# Tuning a minibinder for ribosomal RNA small subunit methyltransferase G

The target was ribosomal RNA small subunit methyltransferase G from Syntrophomonadaceae.

Target sequence: MKKEGKLRRFQELLERENKRVNLVSKQMSREELEKHFEDCLEFARYWDATGKLVADIGSGGGLPGMVLAIVFSEGKFCLIEADSKKSAFLTMAGRELNLPNVSVITERVEAIGRDDGFRAMFDFVLVRAVARLNVLVEYGLPLLKRGGLLVAWKGRNCNVELKEAVRALEVIGGQVKDLKAYCLLGGQRYLVAIEKVKETPEAYPRRIGVPEKRPL

Starting binder: GRKIQFPSPEAFEEFFQIYFSRLGERGRATPERIRELQAEVAREIARITDPDLLDRLFERALAQL

A model of the two together, with the target as the first chain:
Amino acid sequence: MKKEGKLRRFQELLERENKRVNLVSKQMSREELEKHFEDCLEFARYWDATGKLVADIGSGGGLPGMVLAIVFSEGKFCLIEADSKKSAFLTMAGRELNLPNVSVITERVEAIGRDDGFRAMFDFVLVRAVARLNVLVEYGLPLLKRGGLLVAWKGRNCNVELKEAVRALEVIGGQVKDLKAYCLLGGQRYLVAIEKVKETPEAYPRRIGVPEKRPL
Amino acid sequence: GRKIQFPSPEAFEEFFQIYFSRLGERGRATPERIRELQAEVAREIARITDPDLLDRLFERALAQL
Repeated sequence: MKKEGKLRRFQELLERENKRVNLVSKQMSREELEKHFEDCLEFARYWDATGKLVADIGSGGGLPGMVLAIVFSEGKFCLIEADSKKSAFLTMAGRELNLPNVSVITERVEAIGRDDGFRAMFDFVLVRAVARLNVLVEYGLPLLKRGGLLVAWKGRNCNVELKEAVRALEVIGGQVKDLKAYCLLGGQRYLVAIEKVKETPEAYPRRIGVPEKRPL
Repeated sequence: GRKIQFPSPEAFEEFFQIYFSRLGERGRATPERIRELQAEVAREIARITDPDLLDRLFERALAQL
């Protein structure tokens, strides 16, 4: 099955299963969901995941990780989702779509970032609509190899969030490498690319819940 | 504990190929040891009929480093 057919089939699976599991907004029309897929695909304009190990933090209904796994069939995508119902959907979708490049981890990202098997292993960390940028830096940078990129999908508050993240970037070891502006979903959008420029101190990520409750 | 799930034995095999290469880059094992583990994992995958065993194979391979 070609990539376009797999994307259409994935959209159909997502719409069907969203009736039973809160994977995306219940009020979202088919046209709106198509725009969310388009938003995920914005990554492909600038970066190539071929031959890369990629993590998707808080993958939810598979946006962006499943969408990009379909497009980058030669990349390896690890979808991290702590909710067992959502992660079960992701595993079922990977099987149904015959995606040999997908794996699913049912766990909090803070725990994965301290796990010797996954810490500092990834070329890319993707994150869409999970938390403010200073928190995402603490979630994502521990997973990256040095030189790897955290890519965050952001809306109109992106510049405010970048200012808030200065301390987190210094402490965790990241540097903003690029900012790609575009218009979609009824407004201003951004892809923020943050490079891991030094090793993350062993104290980070802090324990489950702490980064969100007391951001750096 | 983490619960990693692979949709198929093929998904496990493809993940593990790049994963082992990355372990070598981090200095977690010698190139010779990595080749031995990759060969061992490939043989074990061919015998797996229960997808639940993929989780255990992953953990066993990590423990042998």

All structures and binding outcomes here came from computed predictions of the interface, not from measurements.

## Step 1: P7->G + R26->W

The binder's P7, in the loop after its strand, rested against target G94 and R95. Its R26, in helix 1, touched target M121 and hydrogen-bonded to the backbone of R119.

Against the starting design, which served as the reference, the pair was predicted to be very harmful. No reliable bound arrangement emerged. Glycine may have loosened the loop, or tryptophan may have fitted poorly where arginine had reached the target's backbone.

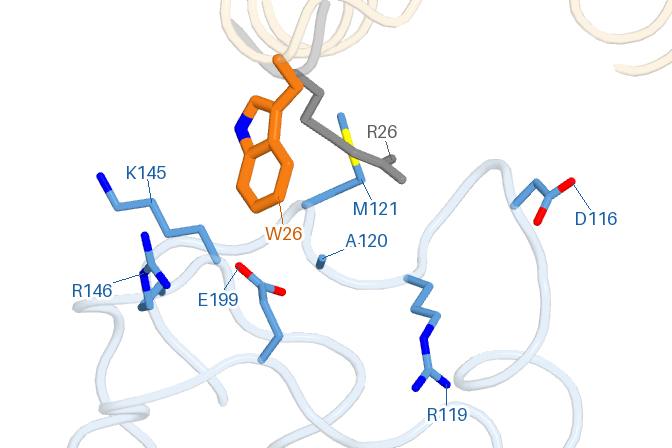
R26->W near target R119, A120 and M121, with the old side chain in gray, the new one in orange and target residues in blue. In every panel, a dashed line is a polar contact in that particular model; the text counts only contacts that most of the models share.

## Step 2: I4->L + A11->L

On the binder's strand, I4 lay against target S103, I105 and F118, while A11 in helix 1 touched target P100.

These swaps were predicted to be very harmful, leaving the binder's placement uncertain. Leucine favors strands less than isoleucine does and needs more room than alanine, so either change could have been responsible.

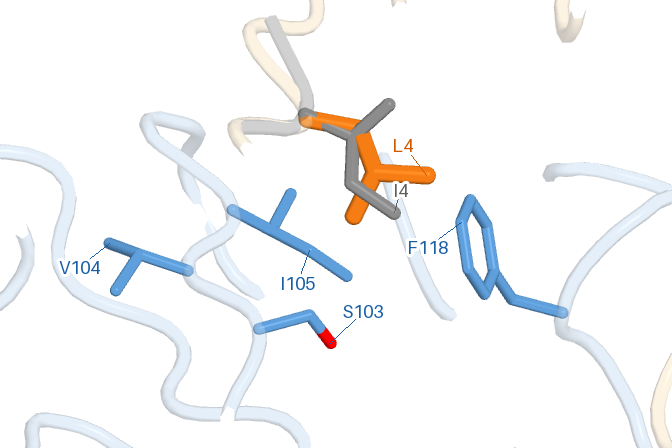
I4->L beside target S103, V104, I105 and F118.

## Step 3: F58->Y

F58, in the binder's helix 3, contacted target F118.

Adding a hydroxyl to its ring was predicted to be harmful, and the complex could not be modelled with confidence. The polar group may have landed in hydrophobic surroundings with no hydrogen-bond partner.

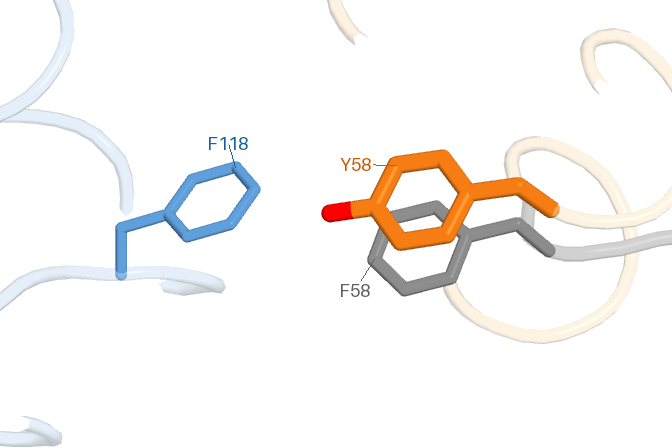
F58->Y next to target F118.

## Step 4: R2->F + R28->Y

Both arginines sat in binder loops. R2 touched target I112 and F118 and formed a salt bridge with D115, while R28 hydrogen-bonded to the backbone of target D116.

The combination was predicted to be helpful and became the reference. F2 nestled among target I105, E107, D115 and F118, and Y28 leaned on target D116. Elsewhere, binder F58 lost contact with target F118. An aromatic ring plausibly suited the partly hydrophobic patch around position 2, though neither swap was tested alone.

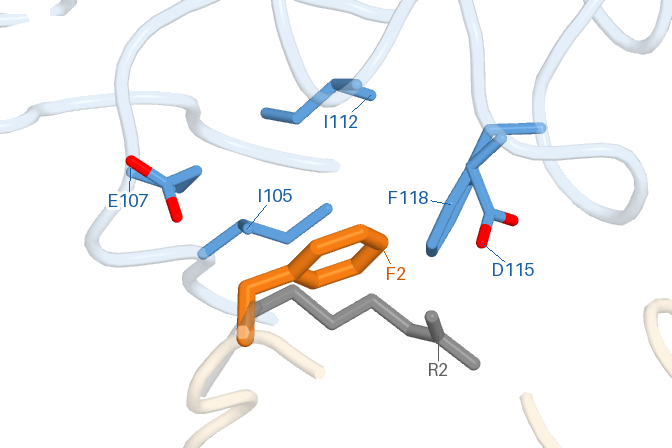
R2->F among target I105, E107, I112, D115 and F118.

## Step 5: L23->S + P51->D

Binder L23, in helix 1, only grazed target D116 and G117. P51, in helix 3, met target R95.

Together the swaps were predicted to be very harmful, with no dependable model of the complex. Such modest contacts hardly explained so large a drop. The original residues may have helped hold the binder's own fold together.

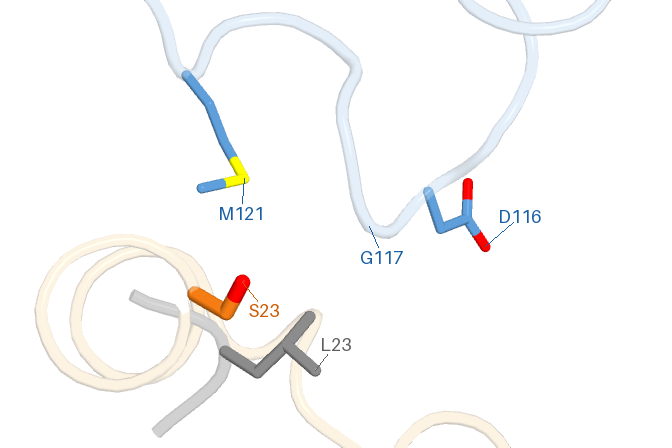
L23->S near target D116, G117 and M121.

## Step 6: I4->E + E14->Q

The binder's strand residue I4 touched target I105 and F118. E14, in helix 1, lay against target P100 and formed a salt bridge with K76.

This pair was predicted to be strongly harmful, and the binder found no clear position. A charge facing hydrophobic side chains was a likely cost, as was losing the charge that paired with target K76.

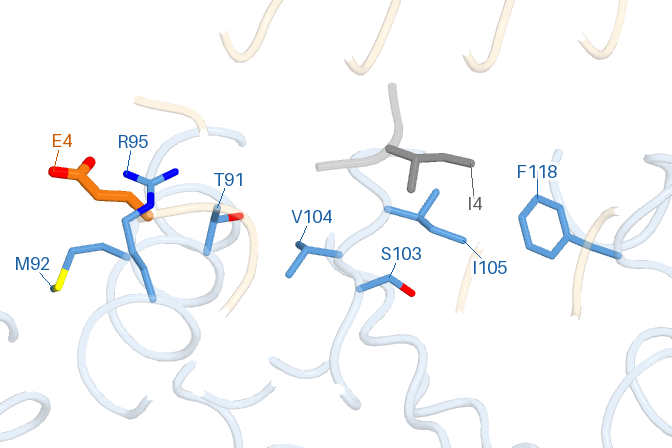
I4->E near target S103, I105 and F118, with the variant superimposed on the reference's pose.

## Step 7: K3->L + E14->L

K3, on the binder's strand, shared a backbone hydrogen bond with target T106. Binder E14 touched target P100 and was the charged partner of K76.

The leucines were predicted to be very harmful, yielding no trustworthy complex. Leucine can still make backbone hydrogen bonds, so suspicion fell on the salt bridge, also removed in step 6. However, E14 was not changed alone in either step.

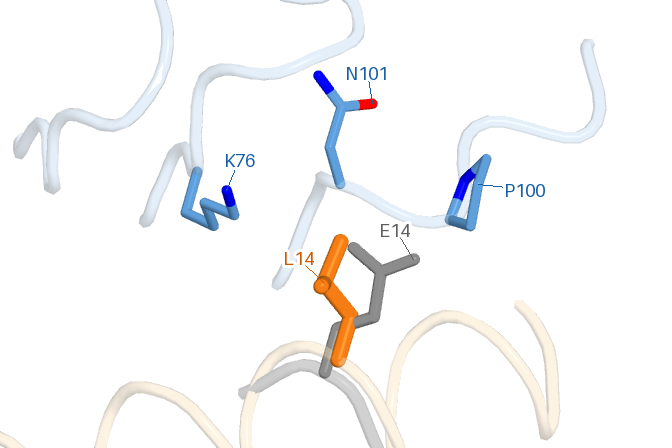
E14->L beside target K76, P100 and N101.

## Step 8: F2->R + Q5->Y

Binder F2 contacted target I105, E107, D115 and F118. Q5, on the strand, touched target T91, hydrogen-bonded to T106 and paired with the backbone of V104.

The swaps were predicted to be harmful, and the binding geometry became uncertain. That fitted the preference for phenylalanine suggested by step 4, although tyrosine may also have disrupted the polar contacts of Q5.

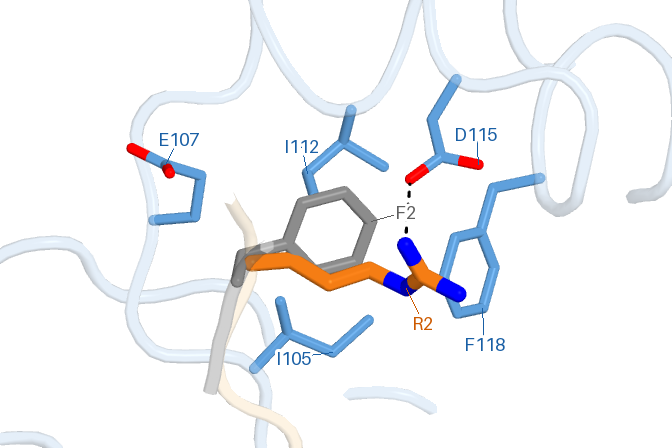
F2->R among target I105, E107, I112, D115 and F118.

## Step 9: S8->R + Y19->Q

The binder's loop residue S8 just brushed target P100. Y19, in helix 1, hydrogen-bonded to target D115 and covered G117 and F118.

This combination was predicted to be harmful. R8 reached target N98, L99 and P100, hydrogen-bonding to N98, while Q19 bonded to the backbone of target G117 and touched F118 and M121. These gains may not have repaid the loss of the tyrosine ring and its bond to D115.

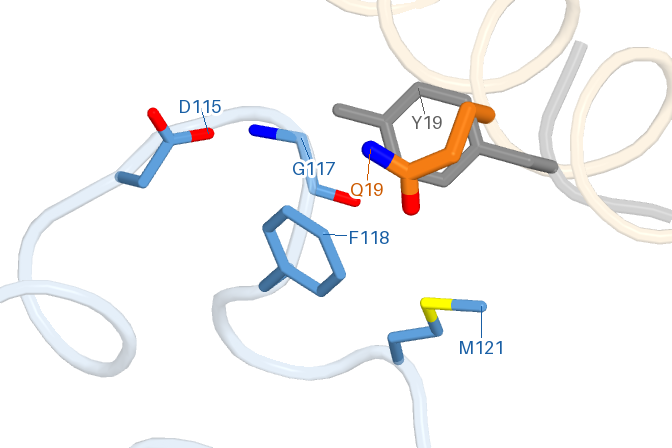
Y19->Q near target D115, G117, F118 and M121.

## Step 10: Y28->R + I45->A

Binder Y28 leaned from its loop onto target D116. I45, in helix 2, had no consistent contact with the target.

Predicted to be helpful, both swaps passed into the new reference. The restored R28 formed a salt bridge with target D116, while A45 stayed out of the interface. Charge pairing was the likelier explanation, implying that Y28 had been a passenger in step 4, but an indirect effect of A45 remained possible.

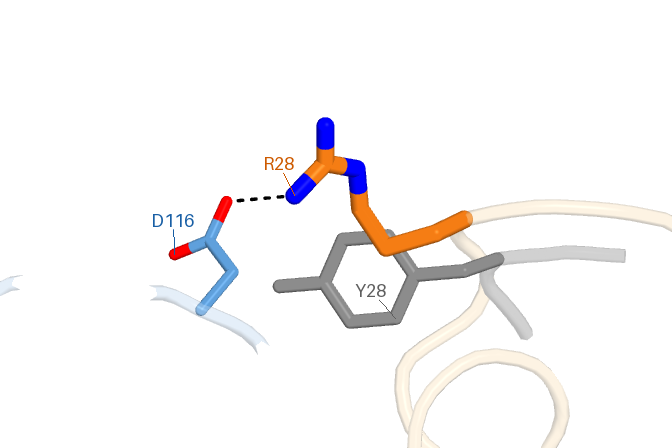
Y28->R next to target D116.

## Step 11: F2->M + R26->Q

Binder F2 now touched target E107, A111, I112, D115 and F118. R26, in helix 1, hydrogen-bonded to the target backbone at D116 and R119.

The pair was predicted to be harmful. M2 covered much the same patch, Q26 bonded to the backbone of target A120, and binder K3 lost its backbone bond to target T106. Flexible methionine may have anchored the strand less well, or glutamine may have lacked arginine's reach and charge.

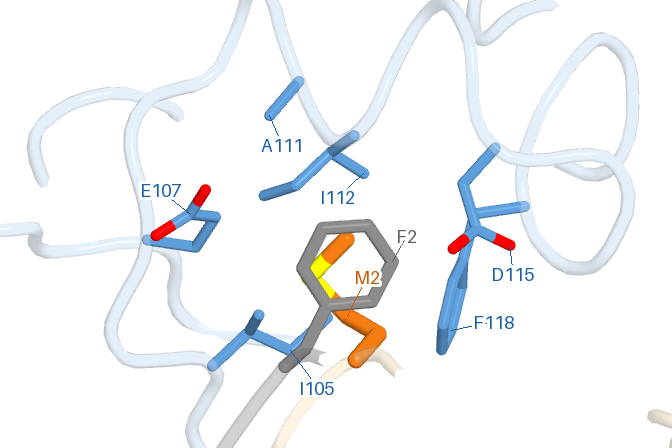
F2->M among target I105, E107, A111, I112, D115 and F118.

## Step 12: F15->Q + R22->W

In the binder's helix 1, F15 pressed against target C78, F118 and M121. R22 touched target M121 and hydrogen-bonded to the backbone of A120, close to the likewise positive K145.

These swaps were predicted to be very harmful, and no convincing complex formed in the model. Glutamine probably suited the hydrophobic site poorly, but its effect could not be separated from the tryptophan's.

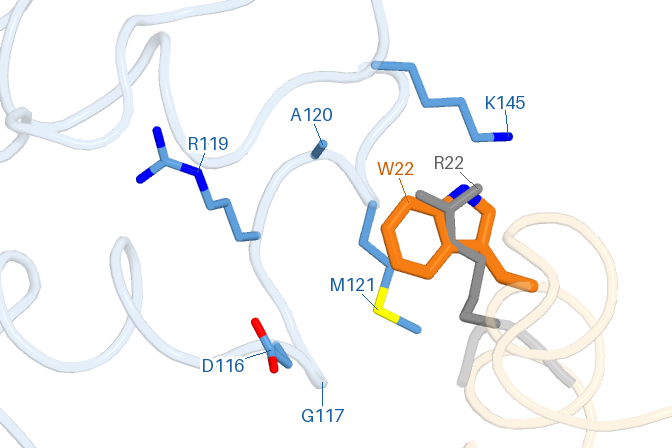
R22->W, from the paired swap, near target R119, A120, M121 and K145.

## Step 13: R22->W

Here only binder R22 changed, the residue that lay along target M121 and bonded to the backbone of A120.

Alone, it was still predicted to be very harmful, again without a reliable placement, so step 12 said little about F15->Q. Arginine's slender, hydrogen-bonding side chain apparently mattered more than any repulsion from target K145.

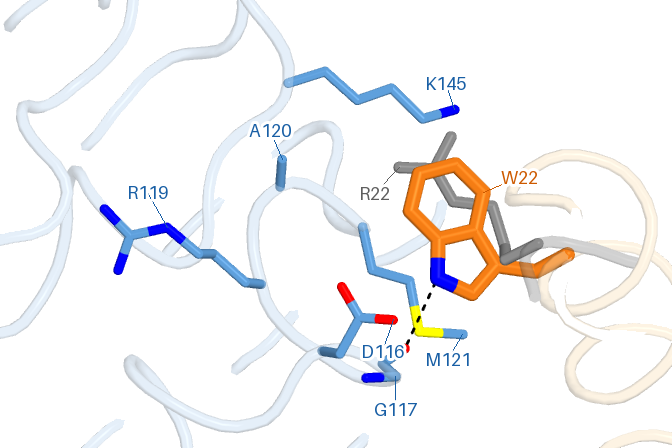
R22->W near target G117, R119, A120, M121 and K145.

## Step 14: F2->D + R28->K

In the binder's loops, F2 occupied the patch around target I112 and F118, and R28 formed a salt bridge with target D116.

The change was predicted to be harmful. K28 kept the salt bridge, but D2 left the patch and merely skimmed target T106. Aspartate was the likelier cause, being short and carrying the same charge as target E107 and D115.

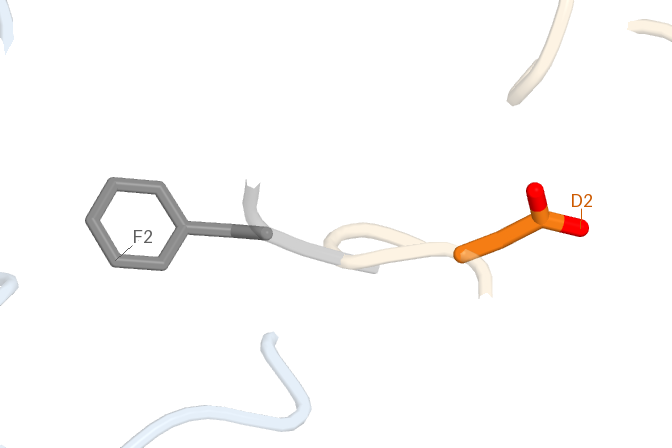
F2->D, with the old binder superimposed on the new pose and no target residue near enough to draw.

## Step 15: F15->Y

Binder F15 pointed from helix 1 toward target C78, F118 and M121.

Tyrosine was predicted to be harmful here. It hydrogen-bonded to the backbone of target C78 and reached K76, F77 and S103, but no longer touched F118. Burying a hydroxyl and shifting the ring may have cost more than the new contacts returned.

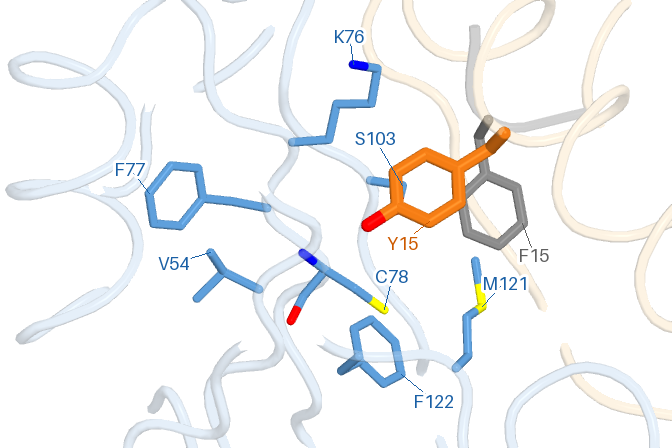
F15->Y among target K76, F77, C78, S103 and M121.

## Step 16: P7->A

Just past the binder's strand, P7 rested against target G94, R95 and V102.

This swap was predicted to be very helpful, and the variant became the reference. A7 touched target G94, L99 and V102 and made a backbone hydrogen bond with V102. Alanine has the backbone NH that proline lacks, which probably let the strand pairing extend. Glycine has it too, but in step 1 its flexibility or the accompanying R26->W may have outweighed that benefit.

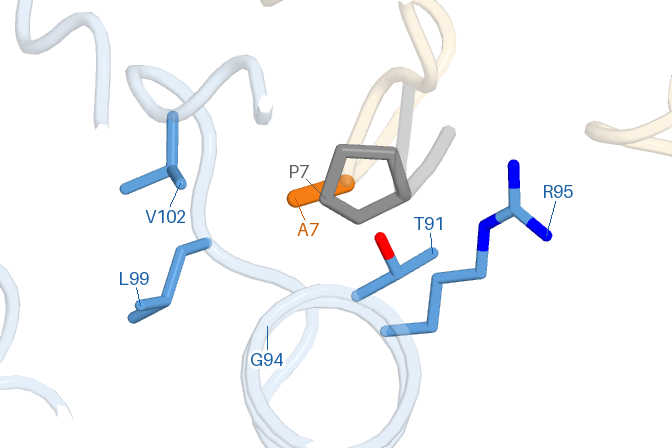
P7->A beside target G94, R95, L99 and V102.

## Step 17: Y19->L + R28->S

Y19, in the binder's helix 1, hydrogen-bonded to target D115 and lay over G117 and F118. The loop residue R28 paired with target D116.

Replacing both was predicted to be very harmful. L19 touched only target M121, and S28 made no lasting contact. The binder probably lost much of its hold on this acidic target loop, though each swap's share was unclear.

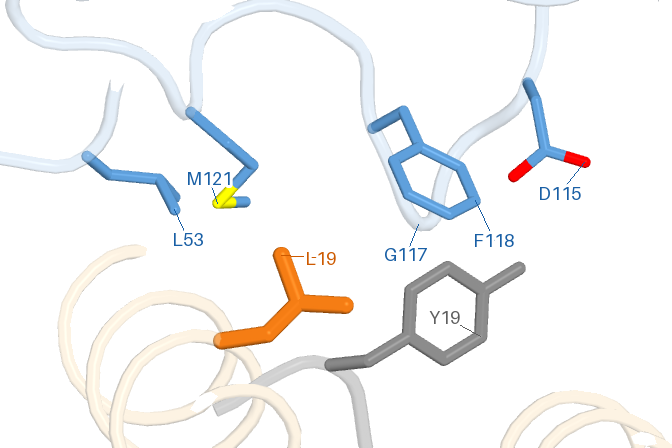
Y19->L near target D115, G117, F118 and M121.

## Step 18: S8->A

The binder's loop residue S8 now hydrogen-bonded to the backbone of target L99.

The swap was predicted to be harmless, with essentially no change, and the reference kept its serine. A8 made only glancing contact with target N98, L99 and P100, suggesting that the hydrogen bond had contributed little.

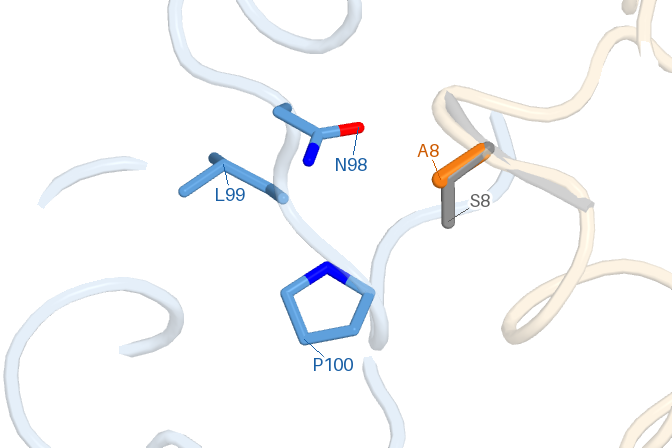
S8->A beside target N98, L99 and P100.

## The best design: R2->F + P7->A + I45->A

The variant from step 16 was the best overall, with predicted binding far better than that of the starting design.

Final binder: GFKIQFASPEAFEEFFQIYFSRLGERGRATPERIRELQAEVAREAARITDPDLLDRLFERALAQL

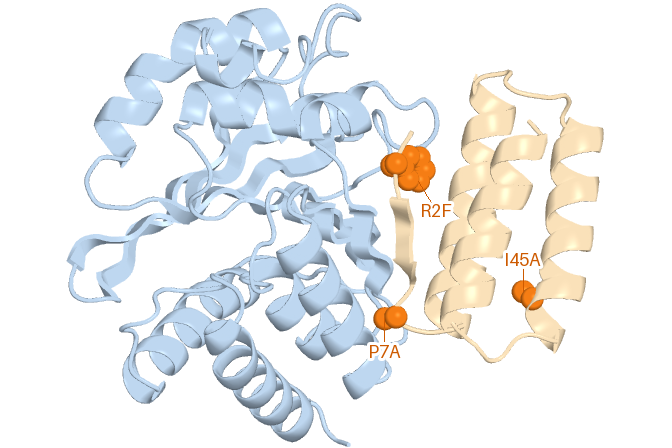
The whole final complex, with the target in pale blue, the binder in pale orange and the side chains changed by R2->F + P7->A + I45->A as orange spheres.

## What this target wants from a binder

The predictions favored a binder strand that paired with the target's backbone, through K3 to target T106, Q5 to target V104 and A7 to target V102. Alanine in place of proline at position 7 gave the only gain traced to a single swap. Nearby, they favored phenylalanine at position 2 and isoleucine at position 4, facing the patch around target I105 and F118, although that evidence came from paired swaps.

Along the binder's helix 1 and the loop beyond, the favored pattern was an acid at 14 for target K76, phenylalanine at 15 for target C78, F118 and M121, and tyrosine at 19 for target D115. Arginine was favored at 22 to reach the target's backbone and at 28 to meet target D116, and the best design also kept it at 26. Of these positions, only 15 and 22 were tested alone. Position 8 tolerated either serine or alanine.

The predictions argued against adding hydroxyls to binder F15 or F58 and against tryptophan at 22. Less directly, they disfavored acids at 2 or 4 and removing the charges that paired with target K76 and D116.